Substitutions in a minibinder against a YopX domain protein

The target is a YopX protein domain-containing protein from Flavobacteriales.

Target sequence: MRSKVNKYRLRDEYTIVGYAEQTSQGMVFTGKYPKFWLKTQQKFTYIDEAIGILDRLNRMIYEYDIVSYKINHREMRREGIVLWSEEKEAFGIYDINSKHFTFFFIDDLFLFEKDKLEIVSHVFNRPELMERFKL

Starting binder sequence: SREEKERAFQRFQESILERRRAGRLDKEFAEDLAAEFVFDLQRIARAAGEPEQDYAPLMEAIHAALELRDEEERERALRRAYERFESQ

The two are predicted to dock like this:
Amino acid sequence: MRSKVNKYRLRDEYTIVGYAEQTSQGMVFTGKYPKFWLKTQQKFTYIDEAIGILDRLNRMIYEYDIVSYKINHREMRREGIVLWSEEKEAFGIYDINSKHFTFFFIDDLFLFEKDKLEIVSHVFNRPELMERFKL
Amino acid sequence: SREEKERAFQRFQESILERRRAGRLDKEFAEDLAAEFVFDLQRIARAAGEPEQDYAPLMEAIHAALELRDEEERERALRRAYERFESQ
Repeated sequence: MRSKVNKYRLRDEYTIVGYAEQTSQGMVFTGKYPKFWLKTQQKFTYIDEAIGILDRLNRMIYEYDIVSYKINHREMRREGIVLWSEEKEAFGIYDINSKHFTFFFIDDLFLFEKDKLEIVSHVFNRPELMERFKL
Repeated sequence: SREEKERAFQRFQESILERRRAGRLDKEFAEDLAAEFVFDLQRIARAAGEPEQDYAPLMEAIHAALELRDEEERERALRRAYERFESQ
């Protein structure tokens, strides 16, 4: 488990089908379709991890989310893909244009303007990004 | 607790409102937000030891509310859907 948060986004290929959370009572599932709420088994092929960070609207950020962000108030807004860095063993934002990878924390200091960090989509709604970045 | 559920609803409603005003919310993403909200309610209920409920009527009511184009009407419909479900 790459983060401290036991929340997951469930996919059937590139379609989000539900969410899961590991609790003391076991794995809890919910989703877009009623079968999750009735404990009917839902097929899924991929799991995206929650990264333990909320956006400005208090939504949990997941791996493969596309976020709008700023590093400081004076810069233009940027967009990036939330990805895990195997080399640094941490989550960060891979900027779509500059292709710089910026970690969320350095020495426990959060690097982004909190009120400017916003989930705007995920890569599964942007197939051109999935192809370009080999996701 | 009821307070935890209300906070979850308010976060969901705020997310819809802010994103619709900004022009950055398509239908599929709105439905993702709705599923996340229902997941929060289920989690809160289970942590409180409440019996398992059928959330399908709530989700259907939320989906219907999200189809409304008028902001004020949509906000009222979302609140009604949540309150009706919680009053059962």

All structures and binding outcomes here are computational predictions, not measurements.

What do R19H and F29E do to the starting binder, our first reference? Binder R19, in helix 1, forms salt bridges with target D55 and E118, hydrogen bonds to the I119 backbone and lies near the like-charged R59. Binder F29, in helix 2, rests against target R59, I119 and V120.

Result: The mutant is predicted to bind worse and cannot be placed reliably. Either lost salt bridges or a new charge beside nonpolar side chains could be responsible.

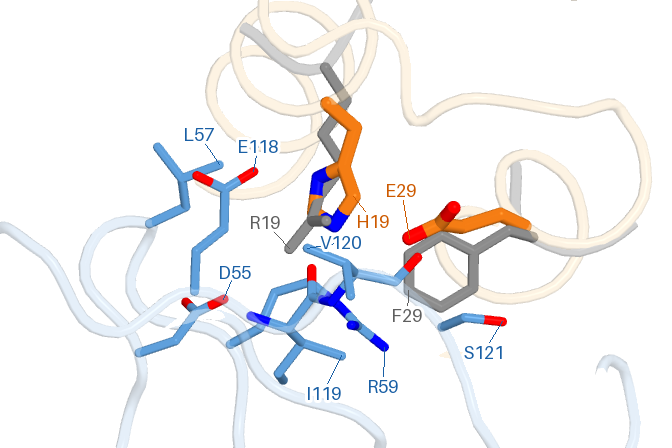
R19H and F29E, laid onto the reference pose near target D55, R59, E118 and V120, with old side chains gray, new ones orange and target residues blue. Only one of the repeated predictions is pictured each time, with dashes for its possible hydrogen bonds; the description keeps to bonds found in a majority of the models.

What happens with F29D alone, which puts a short acid where the ring meets target R59, I119 and V120?

Result: Computed binding goes down. No dependable structure emerges, but aspartate probably cannot cover the surface that the ring does.

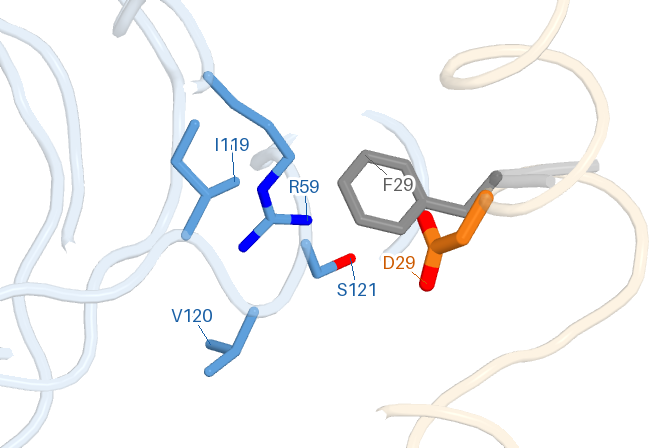
F29D beside target R59, I119, V120 and S121.

How do S15V and R19L fare together? Binder S15 only grazes target L57 and R59, while R19 pairs with target D55 and E118.

Result: The calculation disfavors the pair and leaves its contacts uncertain. Two nonpolar side chains may suit this charged area poorly, though neither can be blamed individually.

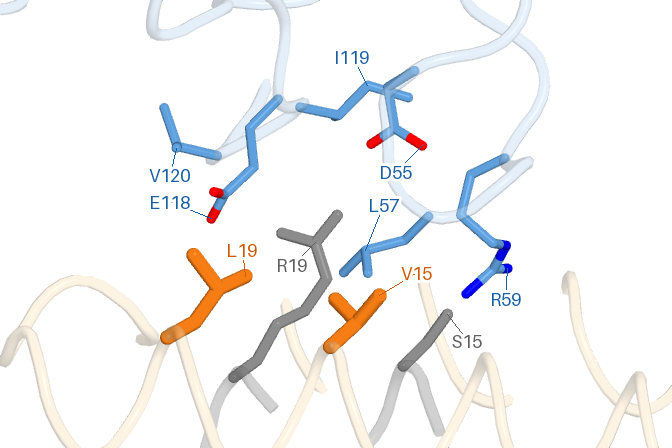
S15V and R19L near target D55, L57, R59 and E118.

What follows from F29H, which offers target R59, I119 and V120 a smaller, more polar ring?

Result: Predicted binding is worse, with no clear placement. A ring alone seems insufficient, and its size or nonpolar surface probably matters.

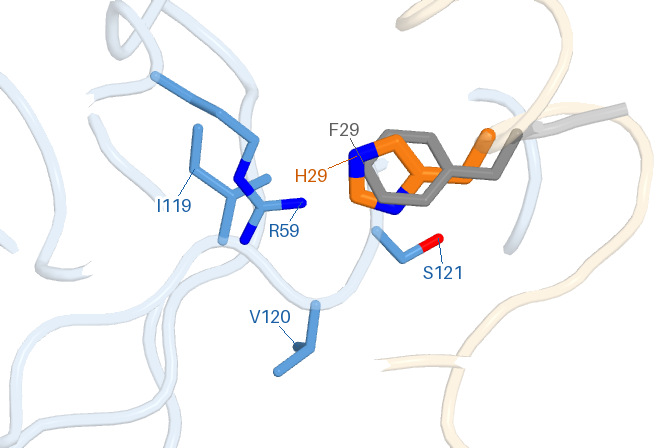
F29H with target R59, I119, V120 and S121.

What if R19G removes the side chain that reaches target D55, E118 and the I119 backbone?

Result: Computed binding is about the same, and the reference stays. Glycine makes no lasting contact, and binder E36 loses its salt bridge to target R59. However, binder S15 now meets target R59, and binder R24 leaves the like-charged target R56 and touches V120. These shifts may compensate, and the arginine's salt bridges appear dispensable.

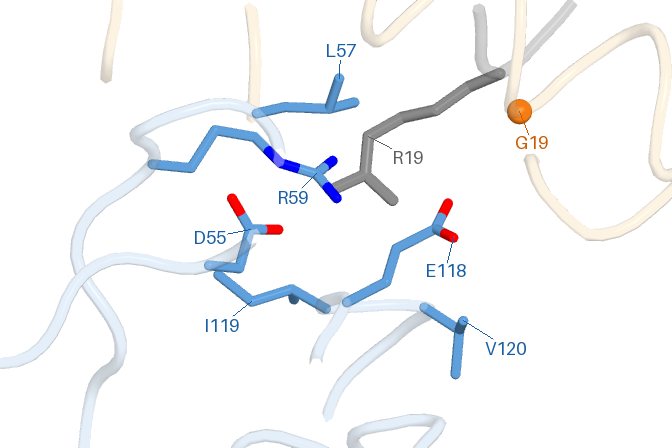
R19G near target D55, R59, E118 and I119.

How does the binder respond to R43K and Y55F? Its R43 touches target E21 near the positive K7, and its Y55, in helix 3, leans on target W37.

Result: The calculation has no real preference, so neither is kept. The geometry is unresolved, but retaining a positive charge and an aromatic ring may preserve what these positions supply.

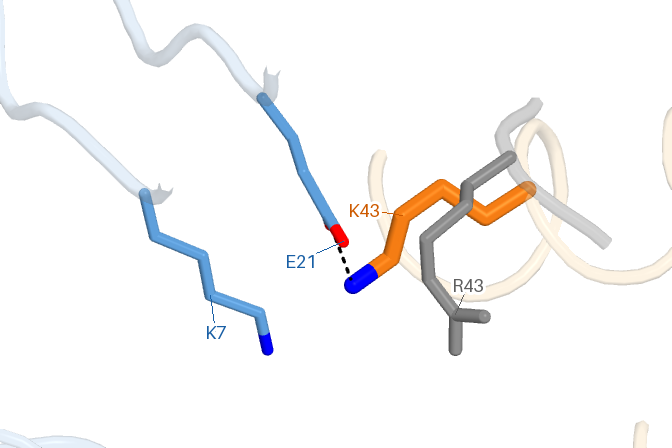
R43K beside target K7 and E21.

What comes of replacing two charges through E14V and R24I? Binder E14 brushes target L57, and the binder's loop residue R24 pairs with target E118 close to R56.

Result: Predicted binding is essentially level, and the reference stands. Neither new side chain holds a contact, while binder E28 gains a salt bridge to target K32, perhaps offsetting the lost one.

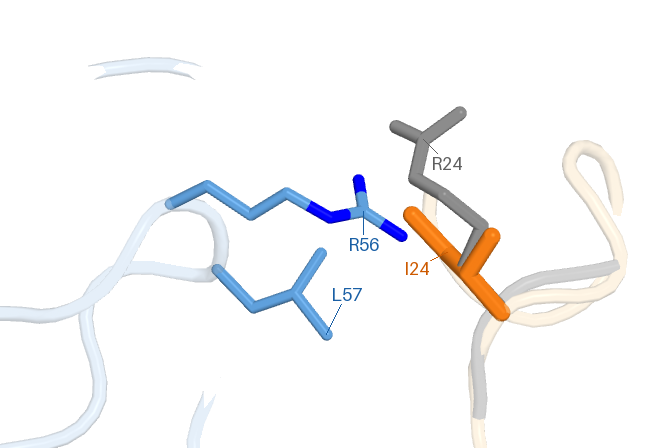
R24I near target R56 and L57, with the old binder laid onto the new pose.

What is the effect of D26T with A56T? Binder D26, in a loop, is just within reach of target N125, and binder A56, in helix 3, sits against target P34.

Result: Computed binding hardly moves, and neither threonine is retained. There is no trustworthy structure to explain why.

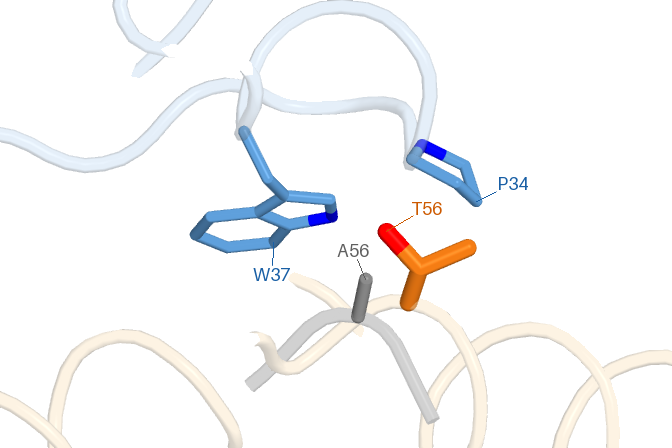
A56T beside target P34 and W37.

How do the larger side chains of F29Y and A56F fare? Binder F29 lies on target R59, I119 and V120, and binder A56 on target P34.

Result: This mutant is disfavored by the calculation, and its placement is uncertain. Phenylalanine might crowd target P34, but the pair does not reveal which substitution is costly.

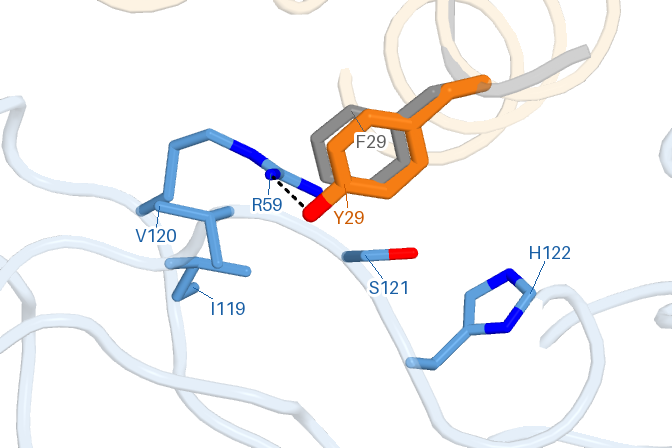
F29Y among target R59, V120, S121 and H122.

What happens when R43Y and R46M remove two charges from helix 2? Binder R43 contacts target E21, and binder R46 contacts target V28.

Result: The mutant is expected to bind worse. Its contacts cannot be assigned, though less positive charge near the acidic target E21 is a plausible cause.

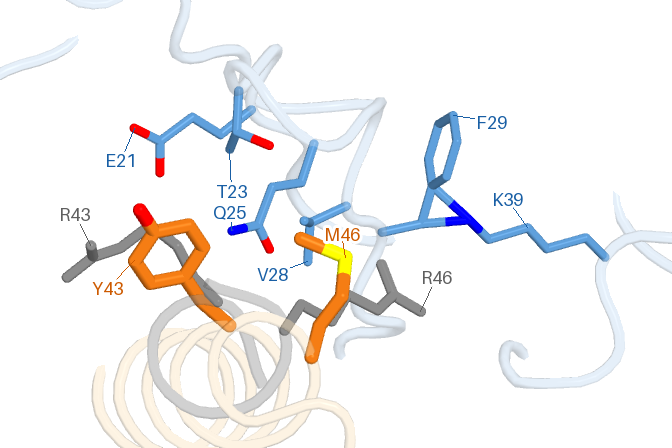
R43Y and R46M near target E21, T23 and V28.

What about R7E with F29I? Binder R7, in helix 1, has no regular partner, whereas F29 meets target R59, I119 and V120.

Result: Computed binding falls, without a settled arrangement. Branched isoleucine may substitute poorly for a flat ring, although the charge reversal could also contribute.

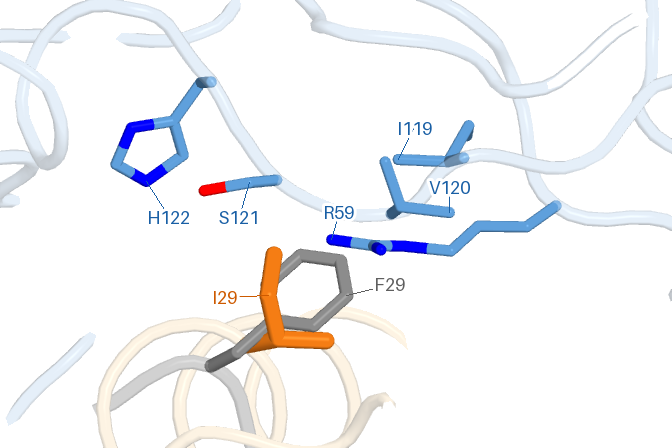
F29I beside target R59, I119, V120 and H122.

What does F29Y do when paired with R19K? Binder R19 engages target D55, E118 and the I119 backbone, and binder F29 covers target R59, I119 and V120.

Result: The mutant is predicted to bind far better and becomes the reference. Binder K19 keeps the links to target E118 and I119, gives up D55 and adds contact with V120. Binder Y29 hydrogen bonds to target R59 and lies along V120, S121 and H122. Elsewhere, binder R24 switches from target E118 to E79, binder D32 reaches target I16, and binder L33 loosens from target R59.

Tyrosine may help by combining ring contact with a hydrogen bond. Yet it was disfavored alongside A56F, so its companion matters, and neither substitution here earns sole credit.

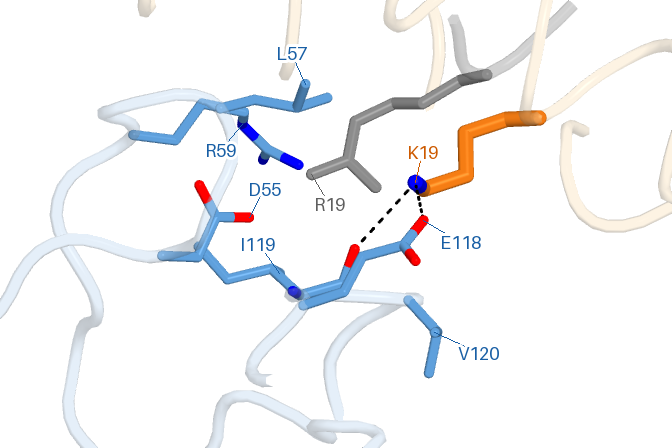
R19K among target D55, E118, I119 and V120.

How do E36Q and E52L affect this new reference? Binder E36, in helix 2, touches target Y19 and forms a salt bridge with R59. The binder's loop residue E52 has no persistent contact.

Result: Computed binding drops sharply, and no reliable complex is found. Neutralizing the partner of target R59 is the likelier cause, though E52L cannot be excluded.

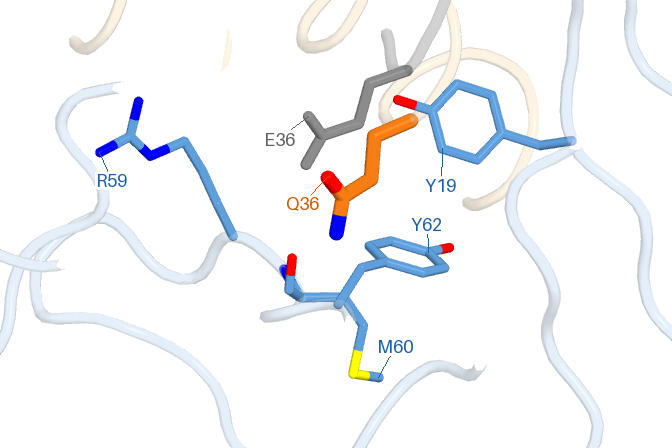
E36Q near target Y19, R59, M60 and Y62.

What if D32N turns an acid in helix 2 into an amide? Binder D32 touches target I16, forms a salt bridge with K32 and hydrogen bonds to H122.

Result: The calculation strongly disfavors it. The new contacts are unknown, but asparagine is nearly the same size, which suggests that the negative charge is what counts.

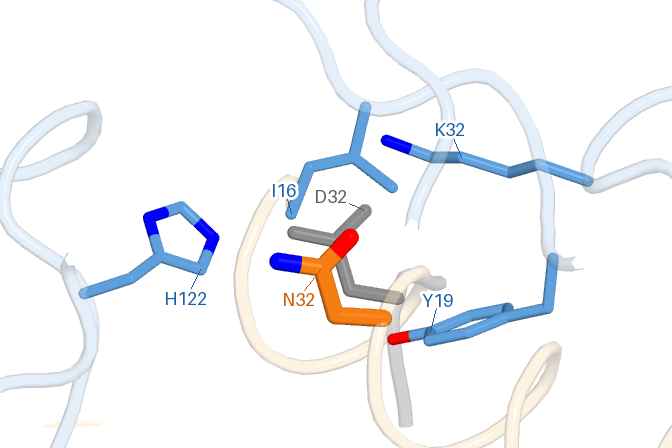
D32N, laid onto the reference pose, with target I16, Y19, K32 and H122.

What does R11S do in helix 1, where the arginine rests against target N58?

Result: Computed binding goes up, and this mutant becomes the reference. Binder S11 hydrogen bonds to the backbone of target L57, while binder R43 loses a salt bridge to target E21. A short polar side chain may fit this target loop more easily than a long, flexible one.

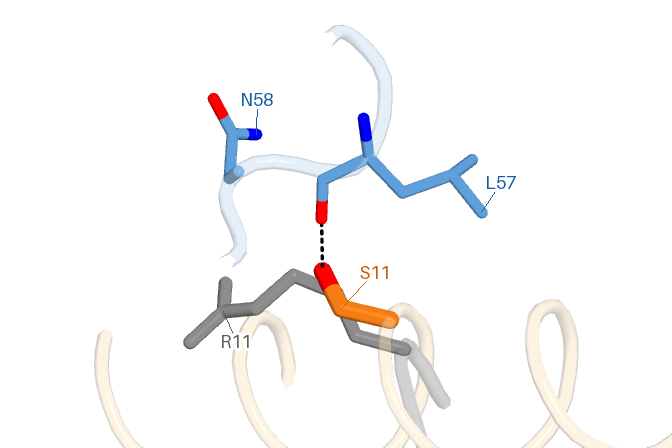
R11S beside target L57 and N58.

How do E28D and L33I fare in helix 2? Binder E28 only skims target T15, K32 and N125, and binder L33 has marginal contact with target R59.

Result: The pair is favored by the calculation and is kept. Binder D28 forms a salt bridge with target K32, and binder I33 settles against target R59. Both may present similar chemistry in a better-fitting shape, but their contributions are not separated.

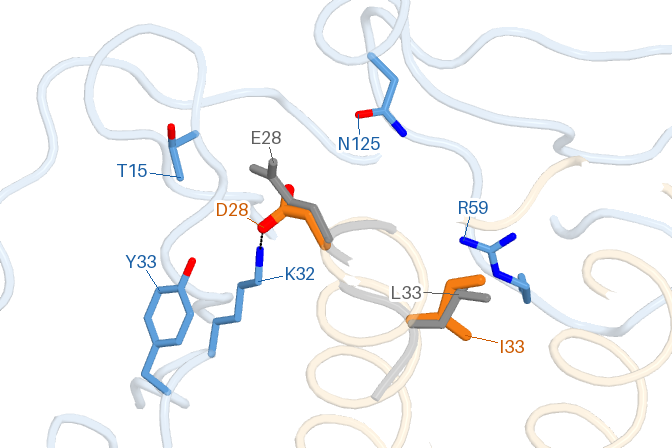
E28D and L33I near target T15, K32, R59 and N125.

The best design overall carries R11S, R19K, E28D, F29Y and L33I, and is predicted to bind far better than the start.

Final binder sequence: SREEKERAFQSFQESILEKRRAGRLDKDYAEDIAAEFVFDLQRIARAAGEPEQDYAPLMEAIHAALELRDEEERERALRRAYERFESQ

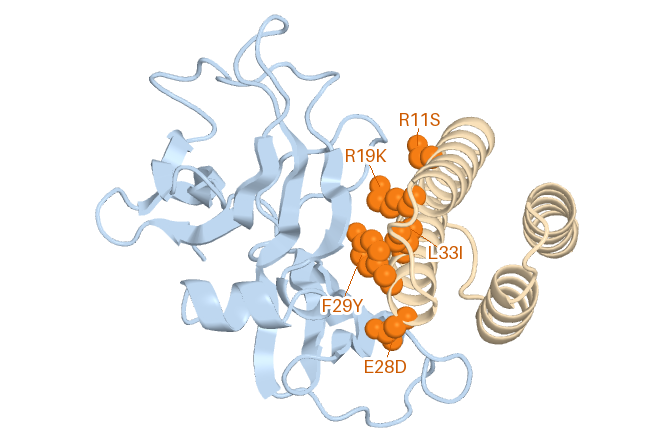
The final complex, with the target pale blue, the binder pale orange and side chains that differ from the start as orange spheres.

Against this target, the predictions favor an interface built around binder helix 2. They favor an acid at position 32, facing target K32 and H122, and probably acids at 36 and 28, facing target R59 and K32 respectively. Binder position 29 does best with a large aromatic ring, particularly tyrosine combined with lysine at 19. Serine suits position 11, and isoleucine at 33 is favored together with aspartate at 28. Binder F39, never varied, lies across the target strand from Y19 to E21, and binder Y55 meets target W37.

The predictions argue against neutralizing binder D32 or putting aspartate or histidine at 29. With less certainty, because the evidence comes from paired substitutions, they also discourage neutralizing binder E36, placing isoleucine at 29 or a bulky ring at 56, making 15 and 19 both nonpolar, and removing both positive charges at 43 and 46.